# Reshaping a nanobody against a Caldicellulosiruptor regulatory domain

A glutamine stands out in the binding site of this regulatory domain protein from Caldicellulosiruptor: it is a polar residue in a largely helical patch of isoleucines and leucines, with lysines and glutamates around the rim. The binder is a nanobody of 120 residues.

Target sequence: MKKIELLKQDMDKVIKEIFMIAIDILGGPKKLVEYKRLTWLASLMEAIFVIYLHNEENKSADEIAEFLGISSQTAKTILQSKPEYAQMKLENSESSEKTHIAGGIAKIAYKKWKEENEKGSMAV

Starting nanobody: QVQLQESGGGLVQAGGSLRLSCAASGSTFSIVIMGWYRQAPGKEREFVAGIILKDYTTYADSVKGRFTISRDNDTVYLQMNSLKPEDTAVYYCAARSVLKPFTPGNWDYWGQGTQVTVSS

Computed backbone of the complex, before any changes:
Amino acid sequence: MKKIELLKQDMDKVIKEIFMIAIDILGGPKKLVEYKRLTWLASLMEAIFVIYLHNEENKSADEIAEFLGISSQTAKTILQSKPEYAQMKLENSESSEKTHIAGGIAKIAYKKWKEENEKGSMAV
Amino acid sequence: QVQLQESGGGLVQAGGSLRLSCAASGSTFSIVIMGWYRQAPGKEREFVAGIILKDYTTYADSVKGRFTISRDNDTVYLQMNSLKPEDTAVYYCAARSVLKPFTPGNWDYWGQGTQVTVSS
């Protein structure tokens, strides 16, 4: 009950941390402005939530969709995304695959966050 | 600054195997992507394999099924099996922190290269 509520608040903090990692691996704020990619950044936050809930909370696509108030197909598309494909398509401004690209970038950012937390798992 | 040091090159007979290593040192915290390129005499440097973090791999068609890229922390490996004379080249390690297509101009750091020679 109270422990579950505190874990939910910590989840928002973690999602923000993963989002900032995603911004960094995209080249930082200046590069995002230069590339004019800002229109799909909202989809990036959504994708990070989906990836986190699946990997850390063991939620299915349907459970994630219900929790976030999004379609099950959106959650499935994000979970099926391929980071190597997203990396190859990021430089193509004509791409219309925003959800698939966002999913791939979210997976890379989540993985980097996971690795950094494992390296820093020792108490301060 | 990041420094890359390759090792493991050498002379091997066709059908043989080699394992290349590339150790990254310095300010390696920001490295997201590492990879391997090769350059045969008189040819342009070409992509061989890339790895995002330690899981997501990409290969040139000419090496798929024969070469395996892997990564442990700041060291990347290239396991080269079923080597052919056409694989003879200088192999270069590369690294970067930003997502971009796998082209030579998109890499921030390069190693000095290690010679791989495959004899008939």

All structures and effects described here come from computation rather than experiment. Residues are numbered sequentially along each chain, not by an antibody scheme.

The glutamine, target Gln87, lies where the binder's CDR2 and CDR3 meet. CDR2 covers target Pro83, Ile108 and Lys111, CDR3 reaches Ile25, Gly27, Leu90 and Glu91, and CDR1 lies by Ile25 and Lys112. Each candidate is compared with the reference, the best design so far, and its mutations are discarded unless it becomes the new reference. Mutated residues always belong to the binder, and the residues they touch to the target.

## Leu53→Met, Leu99→Glu, Lys100→Asn

Leu53 packs on Ile108, Lys111 and Lys112. Leu99 sits among Ile25, Gln87, Leu90 and Ile108, with a backbone hydrogen bond to Ile25, and the backbone of Lys100 bonds to Gln87. Predicted binding after these mutations is weaker. No reliable pose emerges, but a carboxylate in the hydrophobic seat of Leu99 is a plausible cause.

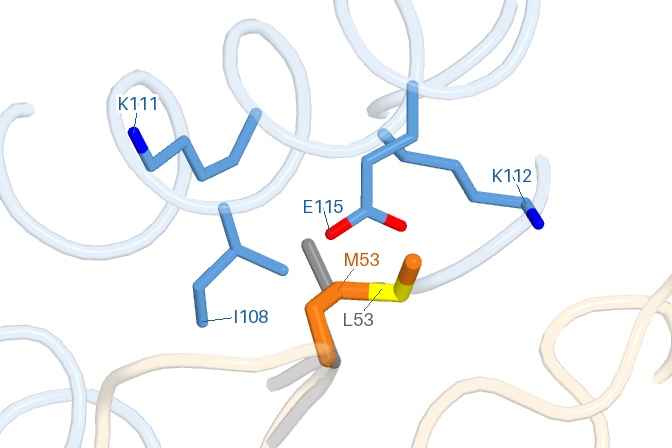
Leu53→Met, overlaid on the earlier pose near Ile108, Lys111 and Lys112, with the old side chain gray, the new one orange and target residues blue. Here and below, any dashes link polar atoms that lie close in one sampled model; the description keeps to bonds found in a majority of the models.

## Asp55→Glu, Tyr56→Trp, Phe102→Tyr

Asp55 forms a salt bridge with Lys111 but lies near the like charge of Glu115. Tyr56 touches Pro83, and Phe102 rests on Gln87. In comparison to the reference, this binder shows a predicted gain in affinity, and it becomes the new reference. Glu55 keeps the bridge without crowding Glu115, and Tyr102 stays on Gln87. Trp56 spreads across Pro83, Glu84, Lys107, Ile108 and Lys111, suggesting that the larger indole covers surface the phenol leaves open.

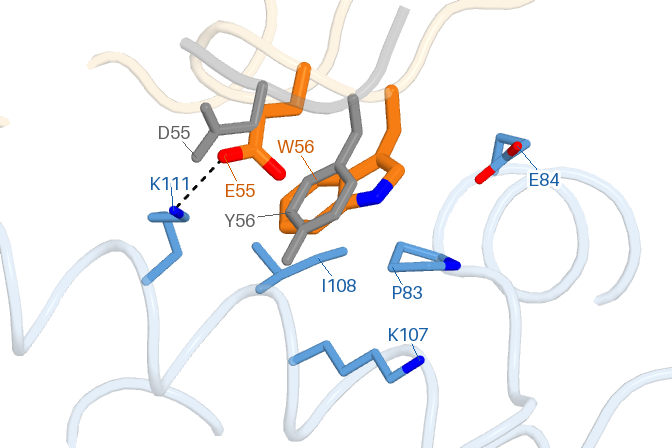
Tyr56→Trp and Asp55→Glu with Pro83, Glu84, Lys107, Ile108 and Lys111.

## Ile52→Val, Leu53→Ala, Glu55→Asn, Asn106→Glu

Ile52 and Leu53 share Ile108, and Ile52 also packs on Gln87. Glu55 pairs with Lys111, while Asn106 has no lasting partner. In this variant, the modelled interaction is greatly weakened, and the pose is uncertain. Shortening both aliphatic side chains probably uncovers Ile108, and asparagine cannot form the salt bridge.

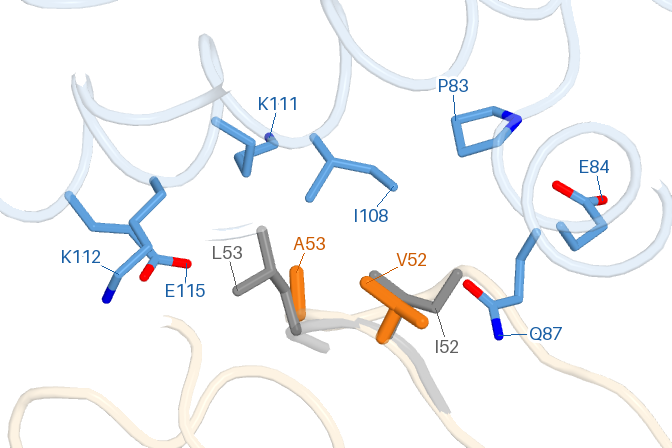
Ile52→Val and Leu53→Ala on the earlier pose, near Gln87, Ile108 and Lys111.

## Ile52→Ser, Lys100→Arg, Tyr102→Trp

All three original residues meet Gln87, Lys100 through its backbone, and Ile52 also touches Ile108. The complex is predicted to hold far less tightly than the reference. The binder cannot be placed with confidence; a small, polar serine may be a poor substitute for isoleucine against Ile108.

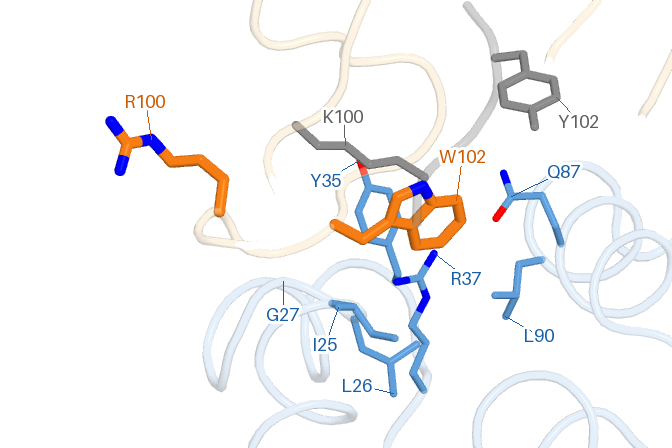
Tyr102→Trp and Lys100→Arg on the earlier pose, near Ile25, Gln87 and Leu90.

## Trp56→Tyr, Thr57→Asn, Val98→Ile

Trp56 spans the surface from Pro83 to Lys111, Thr57 grazes Glu84, and Val98 lies against Gly27. With these mutations, the computed affinity falls sharply, and no dependable pose remains. Losing the indole may contribute, but the starting design does dock with Tyr56, so the other mutations may matter too.

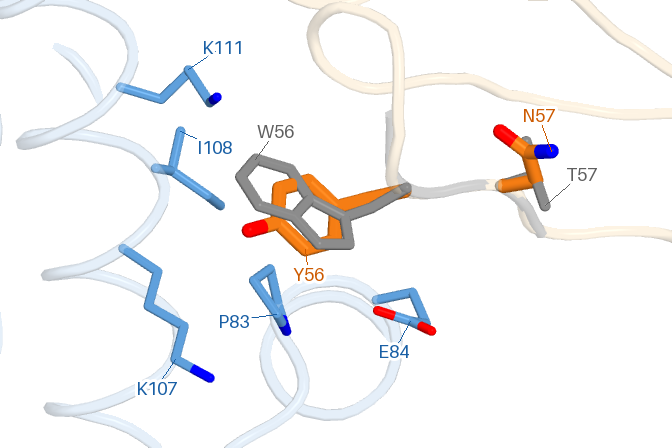
Trp56→Tyr and Thr57→Asn on the earlier pose, near Pro83, Glu84 and Ile108.

## Thr58→Ile, Leu99→Glu, Pro101→Arg

Thr58 brushes Glu84, Leu99 occupies its hydrophobic seat beside Ile25, and Pro101 packs on Glu91. If these mutations are made, the binder is expected to bind worse. The pose shifts: Ile58 gains Glu84, Gln87 and Met88, but Glu99 and Arg101 find no steady partners, and Val98, Lys100 and Tyr102 lose their contacts. CDR3 apparently lifts away, consistent with the cost of burying a charge at position 99.

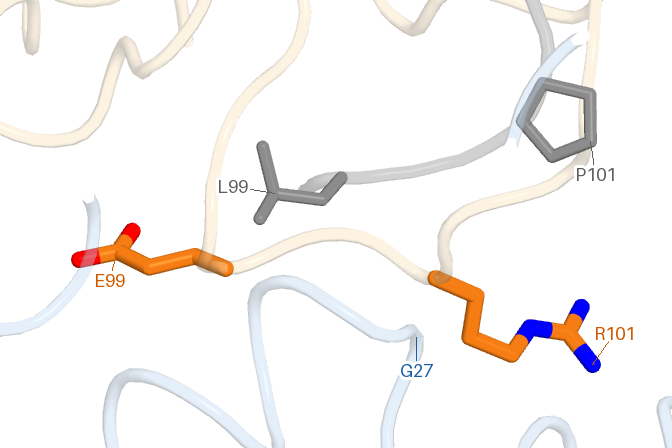
Leu99→Glu and Pro101→Arg near Gly27, with the old binder laid onto the new pose.

## Ile52→His, Leu53→Trp, Lys54→Tyr, Trp56→Lys

Ile52, Leu53 and Trp56 together cover Ile108, while Lys54 only skims Glu115. Predicted binding after these mutations is much weaker. Without a trustworthy pose the cause is unclear, although every CDR2 side chain on Ile108 changes in shape or polarity at once.

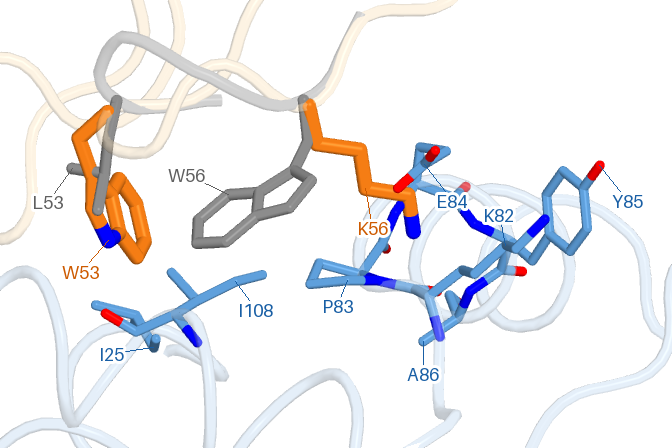
Trp56→Lys and Leu53→Trp on the earlier pose, near Pro83, Glu84 and Ile108.

## Glu55→Tyr, Thr57→His, Pro101→His

Glu55 bridges to Lys111, Thr57 lies at the edge of Glu84, and Pro101 rests on Glu91. Relative to the reference, this binder shows a large computed loss of affinity and has no well-defined placement. Tyrosine removes the charge pair, and replacing proline may loosen CDR3.

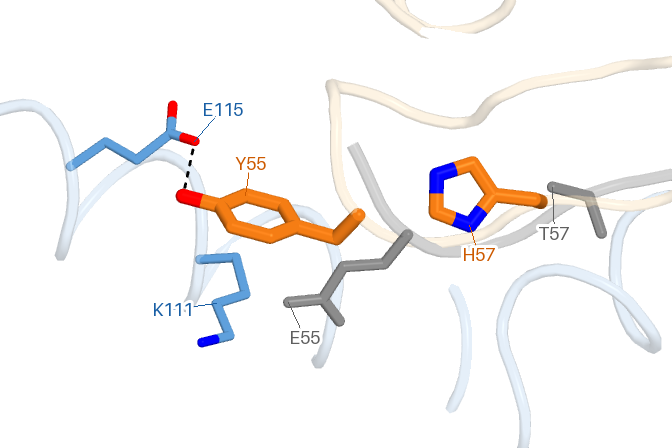
Glu55→Tyr and Thr57→His, with Lys111 and Glu115.

## Val32→Tyr, Ile33→Leu, Thr57→Asn

In CDR1, Val32 packs on Ile25 and Lys112, and Ile33 on Gln87; Thr57 is marginal to Glu84. In this variant, the predicted interaction is weakened. Leu33 and Asn57 behave much like their predecessors, but Tyr32 keeps only Ile25, and Val98 leaves Gly27. The ring may fit poorly enough to displace the neighbouring CDR3.

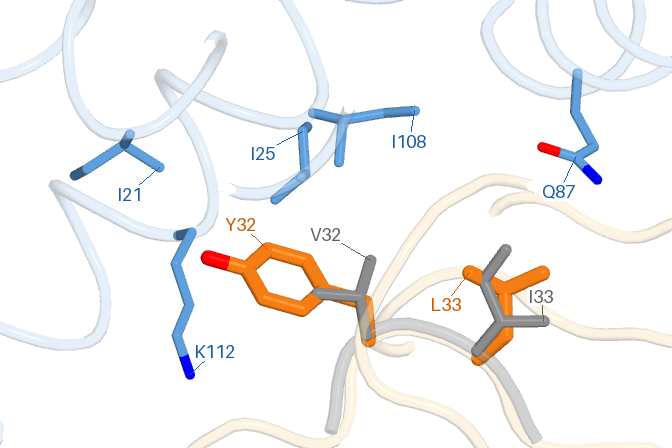
Val32→Tyr and Ile33→Leu with Ile25, Gln87 and Lys112.

## Val32→Phe, Leu53→Met, Lys54→Arg, Val98→Ile

Val32 and Leu53 flank Lys112 and touch Ile25 and Ile108, respectively. Lys54 is near Glu115, and Val98 is on Gly27. The modelled complex binds far less tightly than the reference. No convincing pose is found, so crowding by the longer side chains is only a conjecture.

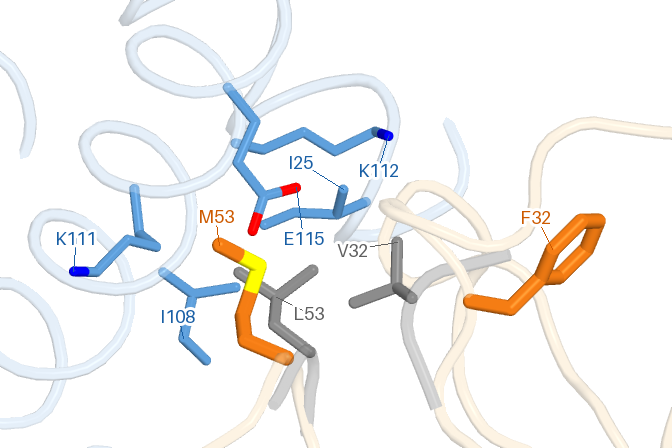
Leu53→Met and Val32→Phe on the earlier pose, near Ile25, Ile108 and Lys112.

## Trp56→Ile, Ser97→Val, Tyr102→Thr

Trp56 makes its broad contact around Pro83 and Ile108, Ser97 grazes Asp24 and Ile25, and Tyr102 leans on Gln87. With these mutations, the expected affinity drops steeply, and docking becomes unreliable. Compact branched side chains probably cannot cover what the aromatic rings do.

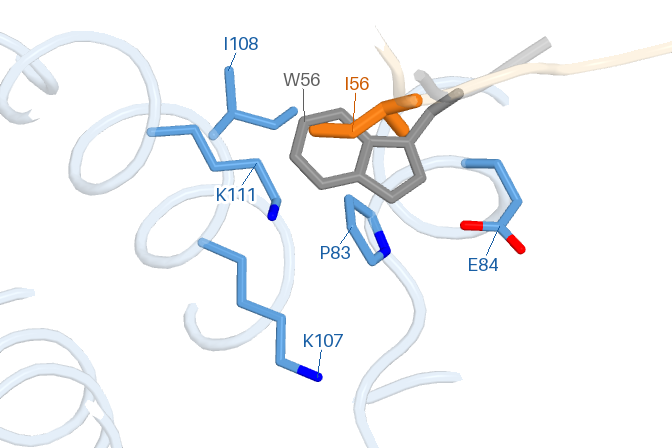
Trp56→Ile with Pro83, Lys107, Ile108 and Lys111.

## Ser30→Leu, Lys54→Asp, Thr58→His

These residues sit at the margin, only brushing Lys112, Glu115 and Glu84, respectively. Once they are mutated, the binder is predicted to bind better, and this candidate becomes the reference. Asp54 forms a salt bridge with Lys111 despite lying near Glu115, His58 packs on Met88, and Leu30 has no steady contact. Elsewhere, Arg96 bonds to Gln87, Leu99 trades Leu90 for Ile105, Leu53 leaves Ile108 and Tyr102 leaves Gln87. The new charge pair and the packing on Met88 plausibly outweigh the losses.

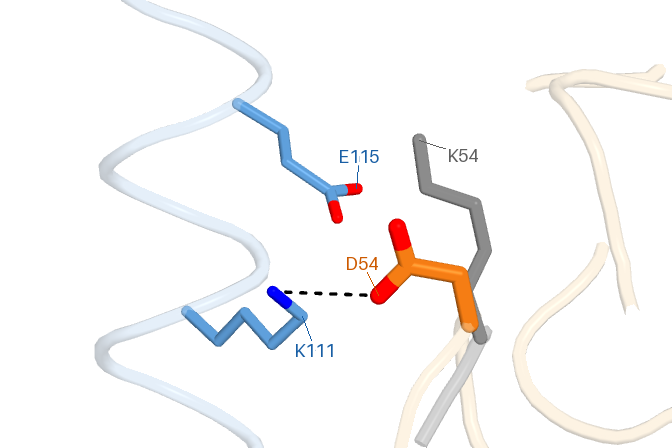
Lys54→Asp with Lys111 and Glu115.

## Val32→Leu, Leu53→Ala, Val98→Phe, Pro101→Arg

Val32 now touches Lys112, Leu53 lies on Lys111 and Lys112, Val98 on Gly27, and Pro101 on Glu91. Computed binding after these mutations is far weaker, with no secure pose. Alanine gives up packing on the lysine stems, and phenylalanine may be too bulky for a close approach to the glycine.

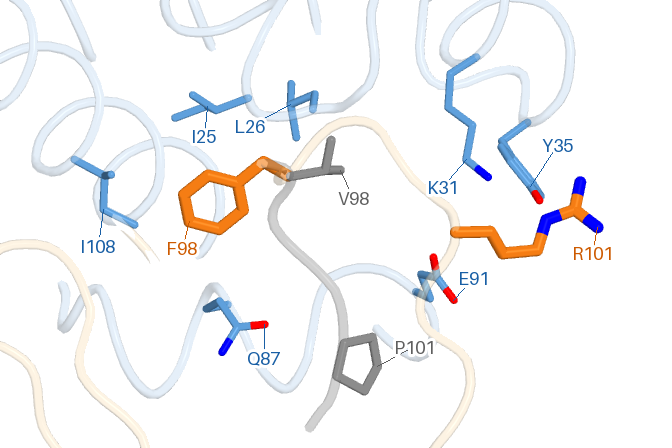
Val98→Phe and Pro101→Arg on the earlier pose, near Ile25, Leu26 and Glu91.

## Ile33→Asn, Ile52→Phe, Trp56→Tyr

Both isoleucines pack on Gln87, and Ile52 shares Ile108 with Trp56. Compared with the reference, this binder shows a severe predicted loss of affinity, and its placement is unresolved. Smaller, polar and aromatic replacements for Ile52 have all accompanied lost poses, suggesting a need for its particular shape, although none is tested alone.

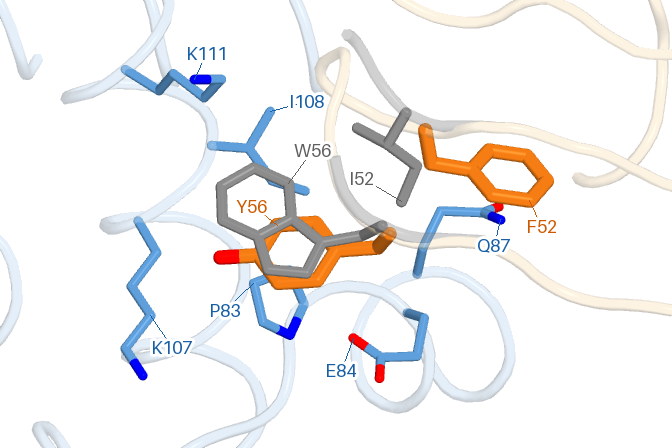
Trp56→Tyr and Ile52→Phe on the earlier pose, near Pro83, Gln87 and Ile108.

## Phe29→Leu, Val32→Ser, Leu99→Ile

Phe29 bonds to Lys112 through its backbone, and Val32 packs on the same lysine. Leu99 bonds to Ile25 and contacts Ile25, Gln87, Ile105 and Ile108. In this variant, the modelled interaction is strongly weakened. Both backbone bonds survive, but Ser32 hardly reaches the target, Ile99 exchanges Ile105 and Ile108 for Leu90, and Arg96 releases Gln87. Ile52 gains Pro83 and Leu53 regains Ile108, which apparently does not make up for the poorer fit at positions 32 and 99.

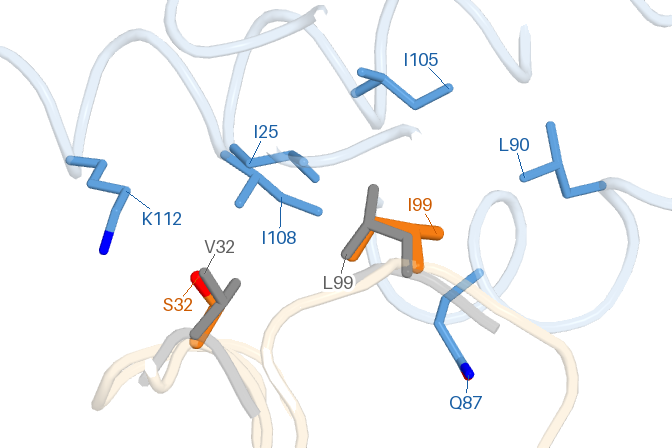
Leu99→Ile and Val32→Ser with Ile25, Leu90, Ile105, Ile108 and Lys112.

## Arg96→Asn, Ser97→Arg, Pro104→Ser, Asn106→Gly

Arg96 hydrogen-bonds to Gln87, Ser97 skims Asp24 and Ile25, and Pro104 and Asn106 make no persistent contact. The complex is predicted to bind more tightly than the reference, which it replaces. Of the new residues, only Ser104 engages the target, hydrogen-bonding to Glu91. Leu30 gains Lys112, Ile52 gains Pro83 and Leu53 returns to Ile108, while Phe29 and Val32 leave Lys112 and Ile33 leaves Gln87. The new hydrogen bond may help, as may a reshaped CDR3 that reseats the binder.

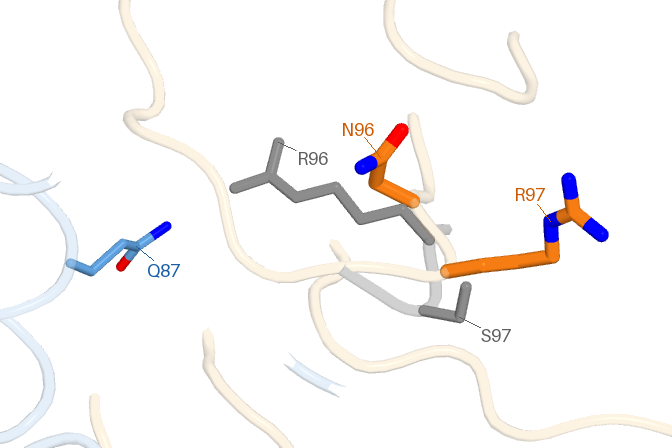
Arg96→Asn and Ser97→Arg with Gln87.

## Asp54→Glu, Leu99→Ile, Pro101→Lys, Tyr102→Phe

Asp54 pairs with Lys111, and Leu99 again contacts Ile25, Gln87, Leu90 and Ile108. Pro101 packs on Met88 and Glu91, and Tyr102 on Gln87 and Met88. With these mutations, the predicted affinity falls. Glu54 loses the salt bridge but stays near Glu115, leaving a likely repulsion uncompensated. Ile99 gains Leu26 and Ile105 yet again misses Ile108. Phe102 adds a backbone bond to Gln87 but leaves Met88, Lys101 makes only glancing contacts, and Ser104 releases Glu91.

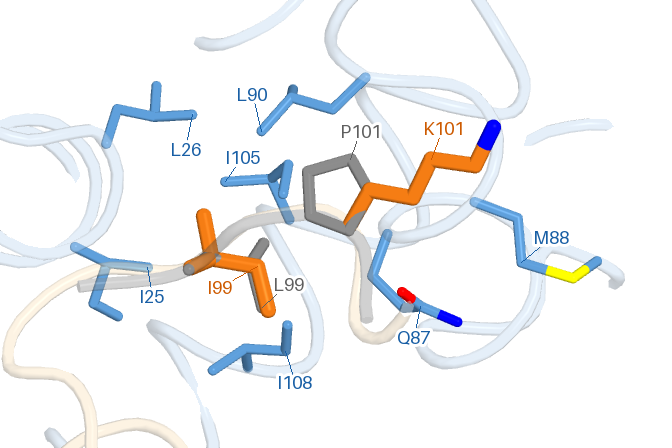
Leu99→Ile and Pro101→Lys with Ile25, Gln87, Met88, Leu90 and Ile108.

## Trp56→Tyr, Val98→Gly, Lys100→Arg, Pro101→Ala

Trp56 covers Pro83, Lys107, Ile108 and Lys111. Val98 packs on Leu26 and Gly27, the Lys100 backbone bonds to Gln87, and Pro101 rests on Met88 and Glu91. If these mutations are made, the binder is expected to bind much worse. Tyr56 reaches only Pro83 and Glu84, the new CDR3 residues make faint contacts at most, and the Ser104 bond disappears. Phe29 gains Lys112 and Glu116, but Leu30 leaves Lys112 and Ile52 leaves Pro83. Thinner packing by both CDR2 and CDR3 is the likely reason.

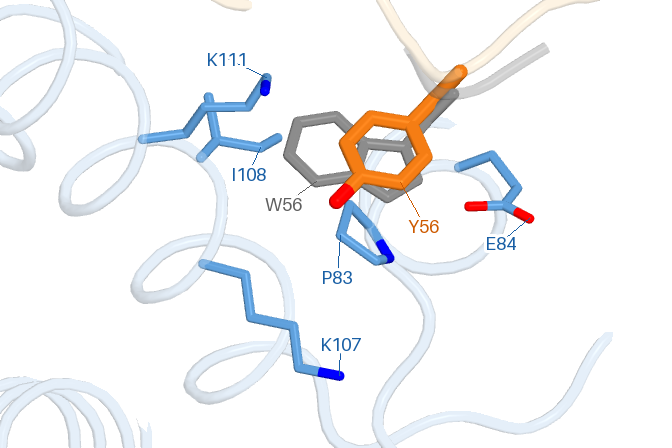
Trp56→Tyr with Pro83, Glu84, Lys107, Ile108 and Lys111.

## The resulting design

The best design carries Ser30→Leu, Lys54→Asp, Asp55→Glu, Tyr56→Trp, Thr58→His, Arg96→Asn, Ser97→Arg, Phe102→Tyr, Pro104→Ser and Asn106→Gly. Its interface is modelled with confidence, and it is predicted to bind far better than the starting nanobody.

Final sequence: QVQLQESGGGLVQAGGSLRLSCAASGSTFLIVIMGWYRQAPGKEREFVAGIILDEWTHYADSVKGRFTISRDNDTVYLQMNSLKPEDTAVYYCAANRVLKPYTSGGWDYWGQGTQVTVSS

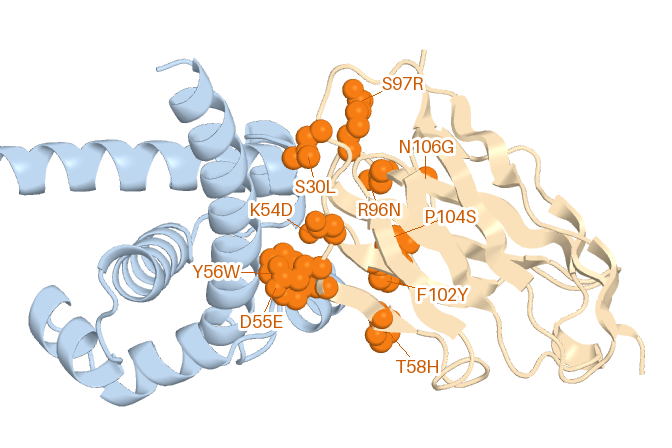
The final complex, with the target pale blue, the binder pale orange and side chains that differ from the start as orange spheres.

## What the target asks of a binder

Because mutations always come in groups, preferences at single positions remain inferences. The predictions favor a hydrophobic core on target Ile25, Gln87 and Ile108, supplied by the binder's Ile52, Leu53 and Leu99, with the broad ring of Trp56 extending it from Pro83 to Lys111. They also favor compact valines at binder positions 32 and 98, Pro101 and Tyr102 against target Met88, and backbone hydrogen bonds from Leu99 to target Ile25 and from Lys100 to target Gln87.

At the rim, they favor acids of the appropriate length facing target Lys111, aspartate at binder position 54 and glutamate at 55, and a small hydrogen-bond donor at 104 for target Glu91. They disfavor a charge or a β-branched side chain at binder position 99, resizing positions 32, 52, 53 or 98, replacing Trp56 or Pro101, and placing an acid near target Glu115 without a lysine to pair with.